Side-chain replacements in a nanobody designed against TusB

The target is sulfurtransferase complex subunit TusB from a Candidatus Bathyarchaeota archaeon.

Target sequence: MKLIVLNTHDKDILEKTMNSKADLLLMQDAVLFCNNGRKDAPEFGDRKVYALKVDMEKRGLSNRMVDGIELIDYDGMVDLLFSEYTVVNL

Starting nanobody, numbered sequentially along the chain: DVQLQESGGGLVQAGGSLRLSCAASGSVLSFFVLGWWRQAPGKEREFVARIIIGVSTKLADSVKGRFTISIDSAENTLALQMNRLKPEDTAVYYCFAYQNGKYWGQGTQVTVSS

Co-folded model of the target and the binder:
């Protein structure tokens, strides 16, 4: 299993992930992809998508999140990073 | 490529103390997560302690009050101070780091005799 970690709100980088079908962990500015107030919000398909809760909170997104995103805290983040996932940062 | 090397393991009597160090090939302050896992014979690897740089520390419940995790900036190492050691703490202790990938050290043996 692969987990791609994204830290930037960069659509070109997100597009690169679409071919791999890897699960996603969104941190820092990448959590902006979870904003349900955008008409061009990306479609994640069948992928598991995790977002770091503190990064969502810092950006005021806690109650503006698209459906299907799993919020995790720092403990959940460490669990994912040190799980059976092969972790790739983009 | 990140290289991690543990040191400070050894044999100690119950109630004793050890200090483990983990040296990195780059600055330890450049990582996002640093920590320690351990694996006893016949058991799965278990979490011991971690630092999220600039954010927080956490210790496993089984070591709270006895172990302290810290960064030694002068030595450029991650440290684990282990006090009041018990035979149950006997394990190989692994340093780990995460930045643009996850990295493990080779491990250092800690043996606590009763």

All structures and outcomes reflect how a computational model sees the interface, and none is a laboratory measurement.

(1) Arg50Ile+Phe96Trp is predicted to bind worse than the starting design, which remains the baseline. Originally, Arg50 in CDR2 forms a salt bridge with target Asp75 and lies against target Val78, while Phe96 in CDR3 meets target Phe82. The candidate cannot be placed reliably. Lost charge pairing or crowding by tryptophan could be responsible.

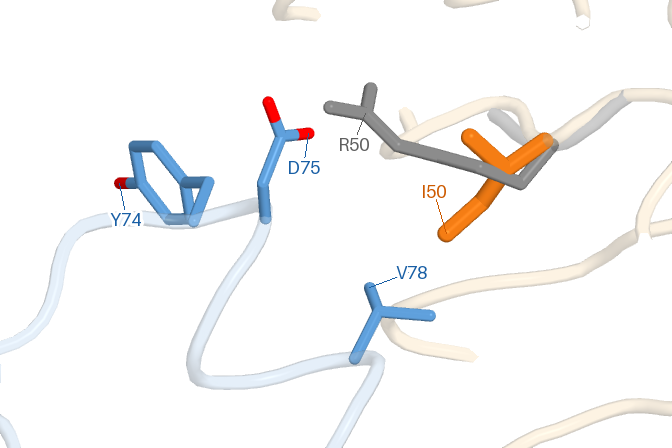
Arg50Ile overlaid on the earlier pose near target Tyr74, Asp75 and Val78, with the old side chain gray, the new one orange and target residues blue. These views use one predicted model apiece and draw its polar contacts as dashes; the description keeps to bonds found in a majority of the models.

(2) Phe32Val leaves predicted binding unchanged and is not retained. The CDR1 phenylalanine rests on target Met27 and Met77, whereas the shorter valine only grazes Met77. The aromatic ring therefore seems to contribute little overall.

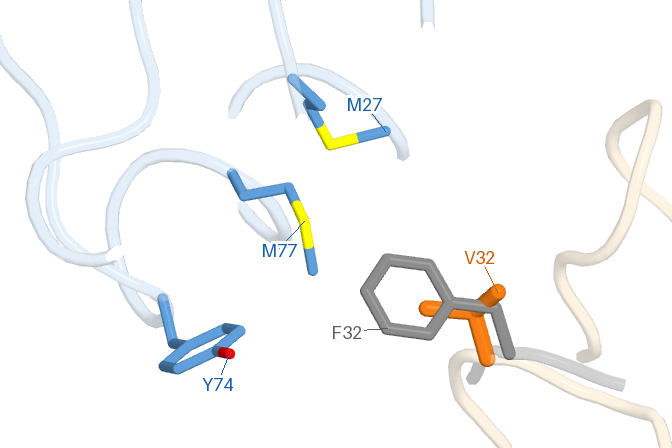
Phe32Val with target Met27, Tyr74 and Met77.

(3) Ala97Asp+Lys102His, in CDR3, is predicted to be tolerated, and the baseline stands. Position 97 makes no consistent contact in either form. Lys102 hydrogen-bonds to the target backbone at Leu81, Ser83 and Tyr85, but histidine only brushes this stretch. New contacts may compensate: binder Val33 meets target Leu81, binder Tyr98 reaches target Val78, and binder Gln99 takes over Tyr98's hydrogen bond to target Asn89.

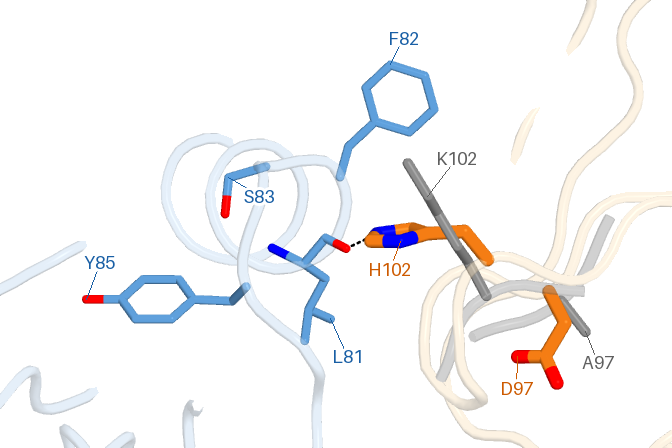
Lys102His and Ala97Asp, with the old binder overlaid on the new pose, near target Leu81, Phe82, Ser83 and Tyr85.

(4) Val33Ile+Tyr98Glu is predicted to be harmful and is set aside. In the baseline, Val33 in CDR1 lightly touches target Met77 and Val78, and Tyr98 covers target Leu81 while hydrogen-bonding to Asn89. No dependable pose emerges. A carboxylate beside leucine is a plausible liability, although the added bulk at position 33 may also matter.

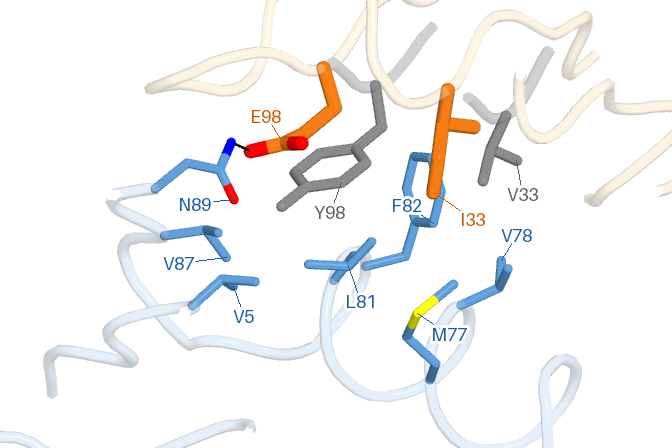
Tyr98Glu and Val33Ile with nearby target residues, including Met77, Val78, Leu81 and Asn89.

(5) With Phe32Leu+Val55Thr, predicted binding is unchanged, as is the baseline. Leucine keeps the contact with target Met77 but gives up Met27. In CDR2, threonine sits against target Tyr74 as the similarly shaped valine does, suggesting that this spot accepts a hydroxyl group.

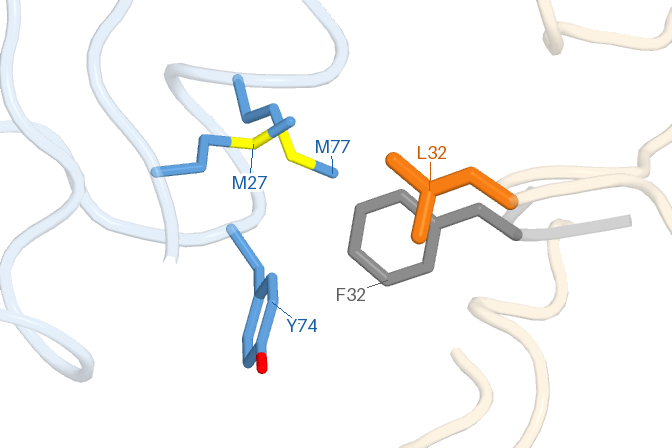
Phe32Leu with target Met27, Tyr74 and Met77.

(6) Phe32Leu+Val55Ile is predicted to be harmless but is not adopted. Leu32 again retains only target Met77, and Ile55 preserves the contact with target Tyr74. The difference from the previous candidate is isoleucine for threonine, so position 55 appears fairly indifferent to modest changes in size and polarity.

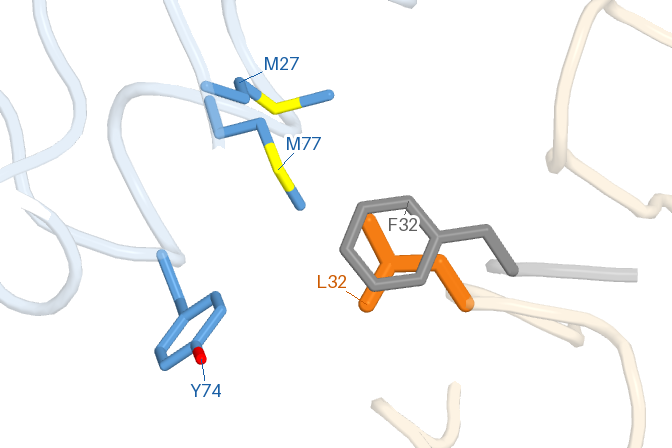
Phe32Leu beside target Met27, Tyr74 and Met77.

(7) Val55Ile+Tyr98Phe is predicted to be tolerated, leaving the baseline in place. Ile55 still meets target Tyr74. Without a hydroxyl, Phe98 loses the hydrogen bond to target Asn89, but it stays on Leu81 and adds Val5 in a target strand. The ring may matter more than the hydrogen bond.

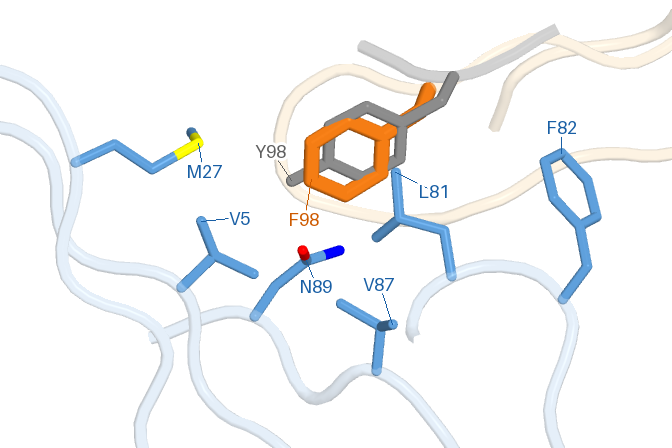
Tyr98Phe among target residues including Val5, Leu81 and Asn89.

(8) Ile53Arg+Val55Ile is predicted to bind better and becomes the baseline. Position 55 keeps its contact with target Tyr74, and neither residue at position 53 in CDR2 engages the target consistently. Earlier candidates containing Ile55 show no gain, which hints at arginine, but the contacts do not explain the result.

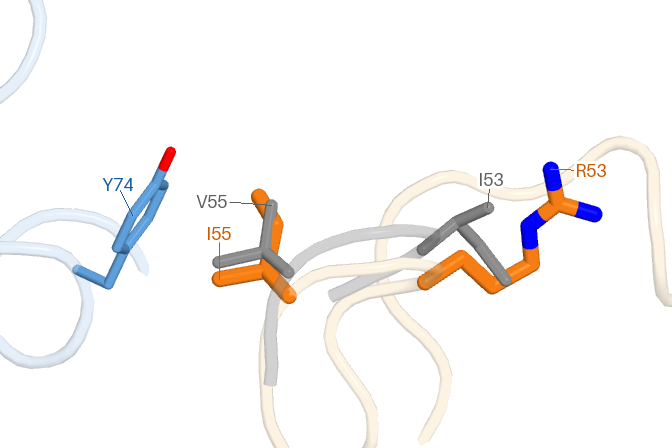
Val55Ile and Ile53Arg with target Tyr74.

(9) Ile52Gln reduces predicted binding and is dropped. Ile52 in CDR2 lies against Tyr74 and Val78 on a target helix, whereas glutamine only skims these residues and Asp75. Binder Val33 and Arg50 gain contact with Val78, but binder Lys58 loses its salt bridge to Asp75. The longer polar side chain may fit poorly and disturb that neighboring charge pair.

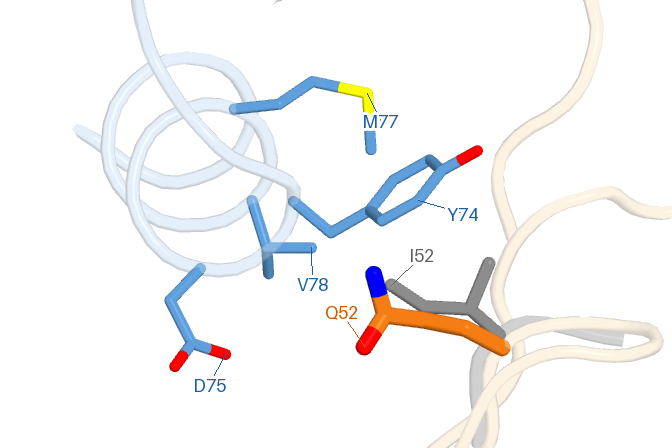
Ile52Gln with target Tyr74, Asp75, Met77 and Val78.

(10) Ile52Asn+Lys58Arg is predicted to be advantageous, and both CDR2 replacements enter the baseline. Asn52 keeps target Tyr74 and releases Val78, which binder Val33 now contacts. Arg58 preserves the salt bridge to target Asp75. Binder Phe32 shifts from target Met77 toward Met27 and Gln28, and binder Lys102 loses its backbone bonds to target Ser83 and Tyr85. Compact asparagine may fit where glutamine does not, or arginine may hold Asp75 more securely; the two effects cannot be separated.

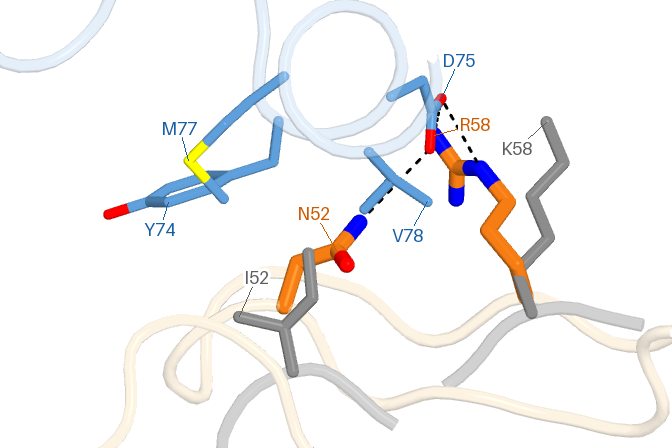
Ile52Asn and Lys58Arg with target Tyr74, Asp75, Met77 and Val78.

(11) With Phe32Asp, predicted binding is greatly improved, and the replacement is carried forward. The baseline ring contacts target Met27, Gln28 and Tyr74, while aspartate rests on Met77. Binder Arg53 leaves Tyr74, meets target Gln28 and forms a salt bridge with target Asp55, despite the like charge of target Lys58 nearby. Binder Tyr98 loses contact with Met77. The gain may be indirect, with a small acidic neighbor helping to position Arg53, which is absent from the earlier Val32 and Leu32 candidates.

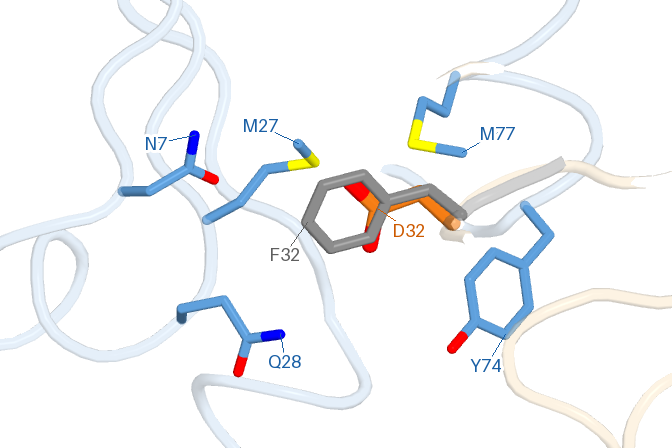
Phe32Asp with target Asn7, Met27, Gln28, Tyr74 and Met77.

(12) Tyr98Leu+Asn100Gly, in CDR3, is predicted to be severely damaging and is discarded. Leu98 contacts target Met27, Met77 and Leu81 but cannot hydrogen-bond to Asn89, and glycine forfeits Asn100's hydrogen bond to target Asn7. Binder Asp32 gains a hydrogen bond to target Gln28, while binder Val33 and Ser56 lose target Val78 and Tyr74, respectively. Since Phe98 is tolerated earlier, the missing ring or the change at position 100 is a likelier cause than the lost hydroxyl alone.

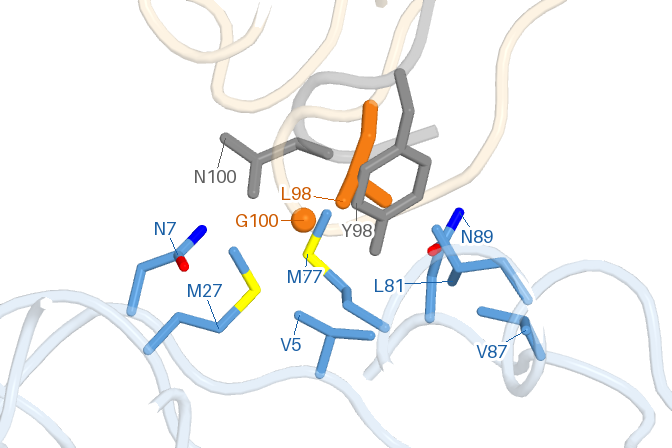
Tyr98Leu and Asn100Gly among target residues including Asn7, Met27, Met77, Leu81 and Asn89.

(13) Arg58Phe is predicted to bind worse, so arginine stays. The salt bridge to target Asp75 gives way to a ring contact with target Tyr74. This single replacement suggests that charge pairing is worth more here than additional aromatic packing.

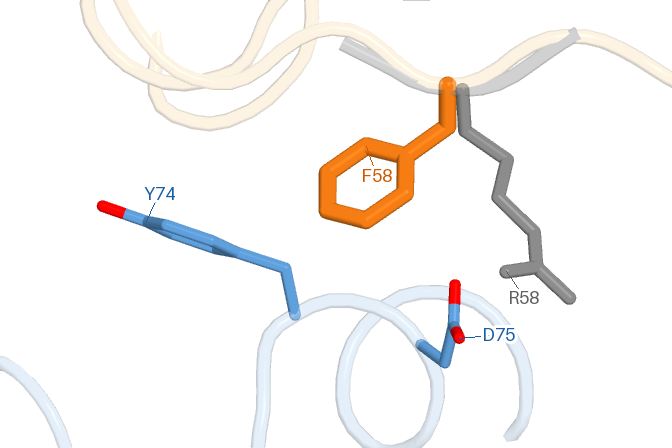
Arg58Phe with target Tyr74 and Asp75.

(14) For Phe96Leu+Asn100Thr, predicted binding is reduced, and the baseline is kept. Leu96 still meets target Phe82, but Thr100 loses the hydrogen bond to target Asn7 and only brushes Asn89. Binder Lys102 moves from target Leu81 and Val87 to Phe82. Either the smaller hydrophobic surface or the missing amide could unsettle CDR3.

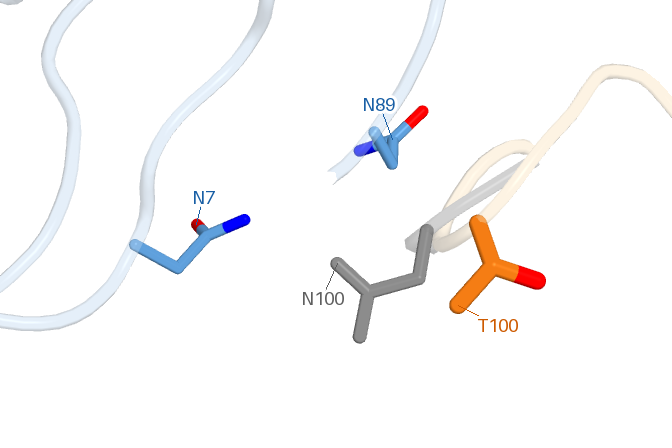
Asn100Thr with target Asn7 and Asn89.

(15) Asp32His+Asn52Pro is predicted to be very harmful and is not retained. Asp32 and Asn52 contact target Met77 and Tyr74, respectively, but the candidate has no reliable placement. Histidine reintroduces a ring and removes the negative charge, while proline may distort CDR2.

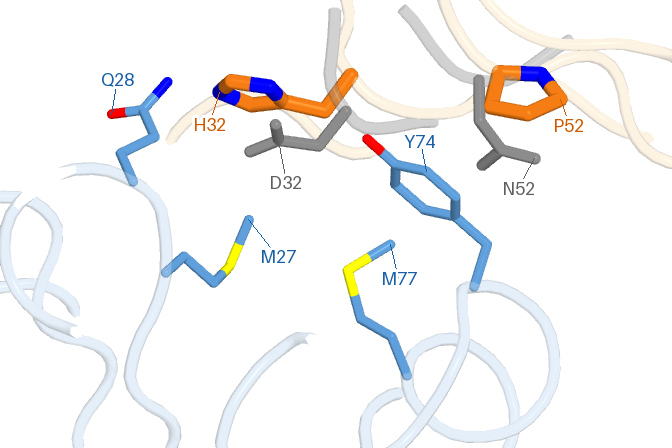
Asp32His and Asn52Pro with target Met27, Gln28, Tyr74 and Met77.

(16) Asp32Met+Val33Trp is predicted to bind far worse, and the baseline holds. The original CDR1 residues lie against target Met77 and Val78, and the model cannot settle on a pose for their larger successors. Tryptophan may crowd the helix, and methionine gives up whatever aspartate contributes.

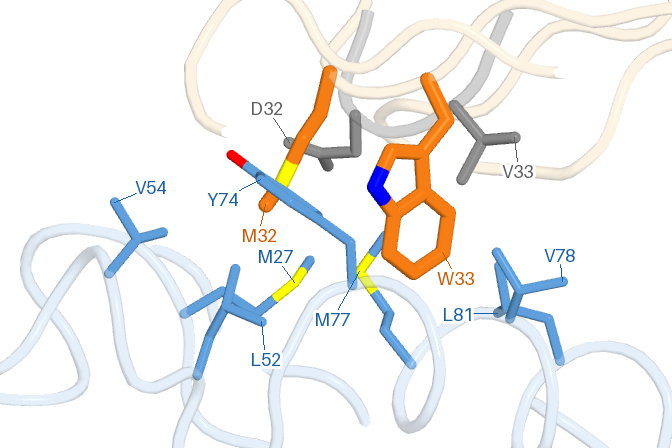
Val33Trp and Asp32Met overlaid on the earlier pose, near target residues including Met27, Met77, Val78 and Leu81.

(17) With Asn52Tyr+Asn100Thr, predicted binding is sharply reduced, and neither replacement is kept. The asparagines contact target Tyr74 and Asn7, respectively, whereas the candidate's position is uncertain. Thr100 still permits a pose in candidate 14, so the bulk of Tyr52 is a reasonable suspect for the larger loss.

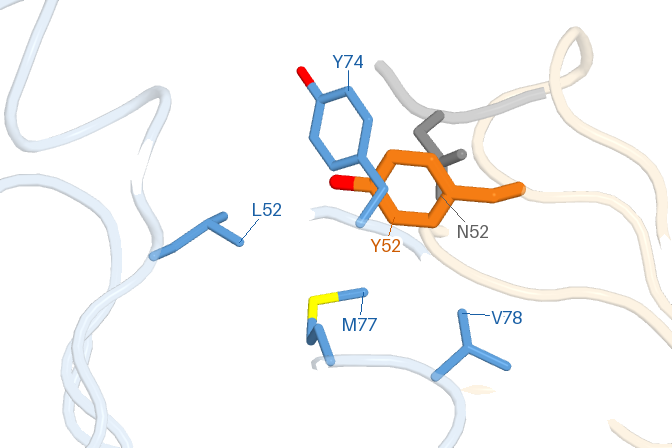
Asn52Tyr with target Leu52, Tyr74, Met77 and Val78.

(18) Arg53Trp+Gly101Gln is predicted to be highly damaging and is set aside. Baseline Arg53 meets target Gln28 and pairs with Asp55, while Gly101 in CDR3 grazes target Asn89. No trustworthy pose results. Tryptophan cannot form the salt bridge, and replacing glycine may also strain the loop.

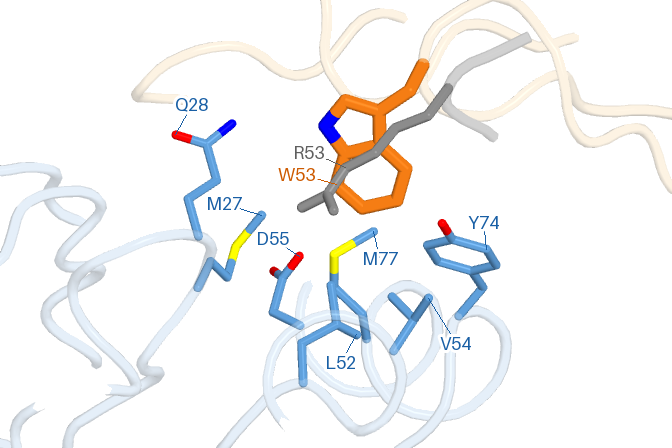
Arg53Trp among target residues including Gln28, Asp55 and Tyr74.

The best design overall is candidate 11, which carries Phe32Asp+Ile52Asn+Ile53Arg+Val55Ile+Lys58Arg. It has a confidently modelled interface and is predicted to bind far better than the starting nanobody.

Final sequence: DVQLQESGGGLVQAGGSLRLSCAASGSVLSFDVLGWWRQAPGKEREFVARINRGISTRLADSVKGRFTISIDSAENTLALQMNRLKPEDTAVYYCFAYQNGKYWGQGTQVTVSS

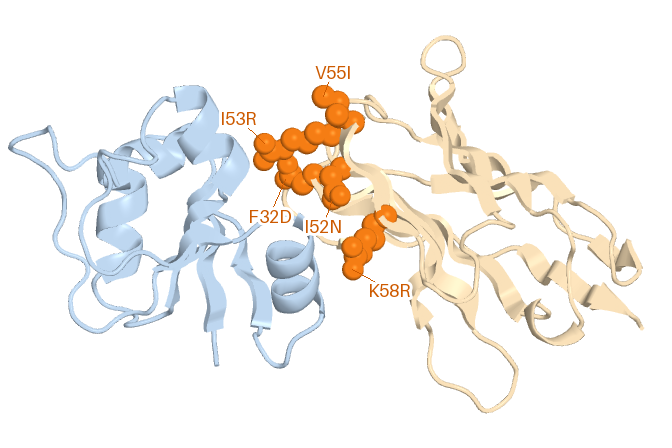
The final complex, with the target pale blue, the binder pale orange and side chains that differ from the start as orange spheres.

For this target, the predictions favor hydrophobic coverage of the helical face from Tyr74 to Phe82, supported by salt bridges. Binder Trp37, Phe96 and Trp104 meet target Phe82, binder Val33 meets target Val78, and an aromatic residue at binder position 98 covers target Leu81. Positive side chains suit binder positions 50 and 58, opposite target Asp75, and position 53, opposite target Asp55. Small polar residues are favored alongside them: Asp32, which gives the clearest single gain, and Asn52, supported only in combination with Arg58. Binder Asn100 supplies a hydrogen bond to target Asn7, while positions 55 and 102 appear more permissive.

The predictions disfavor glutamine at binder position 52 and exchanging the charge at 58 for a phenyl ring. Evidence from paired replacements also argues, less firmly, against bulky residues at 33 and 52, proline at 52, nonaromatic residues at 96 and 98, and giving up Asp32, Arg50, Arg53, Asn100 or Gly101.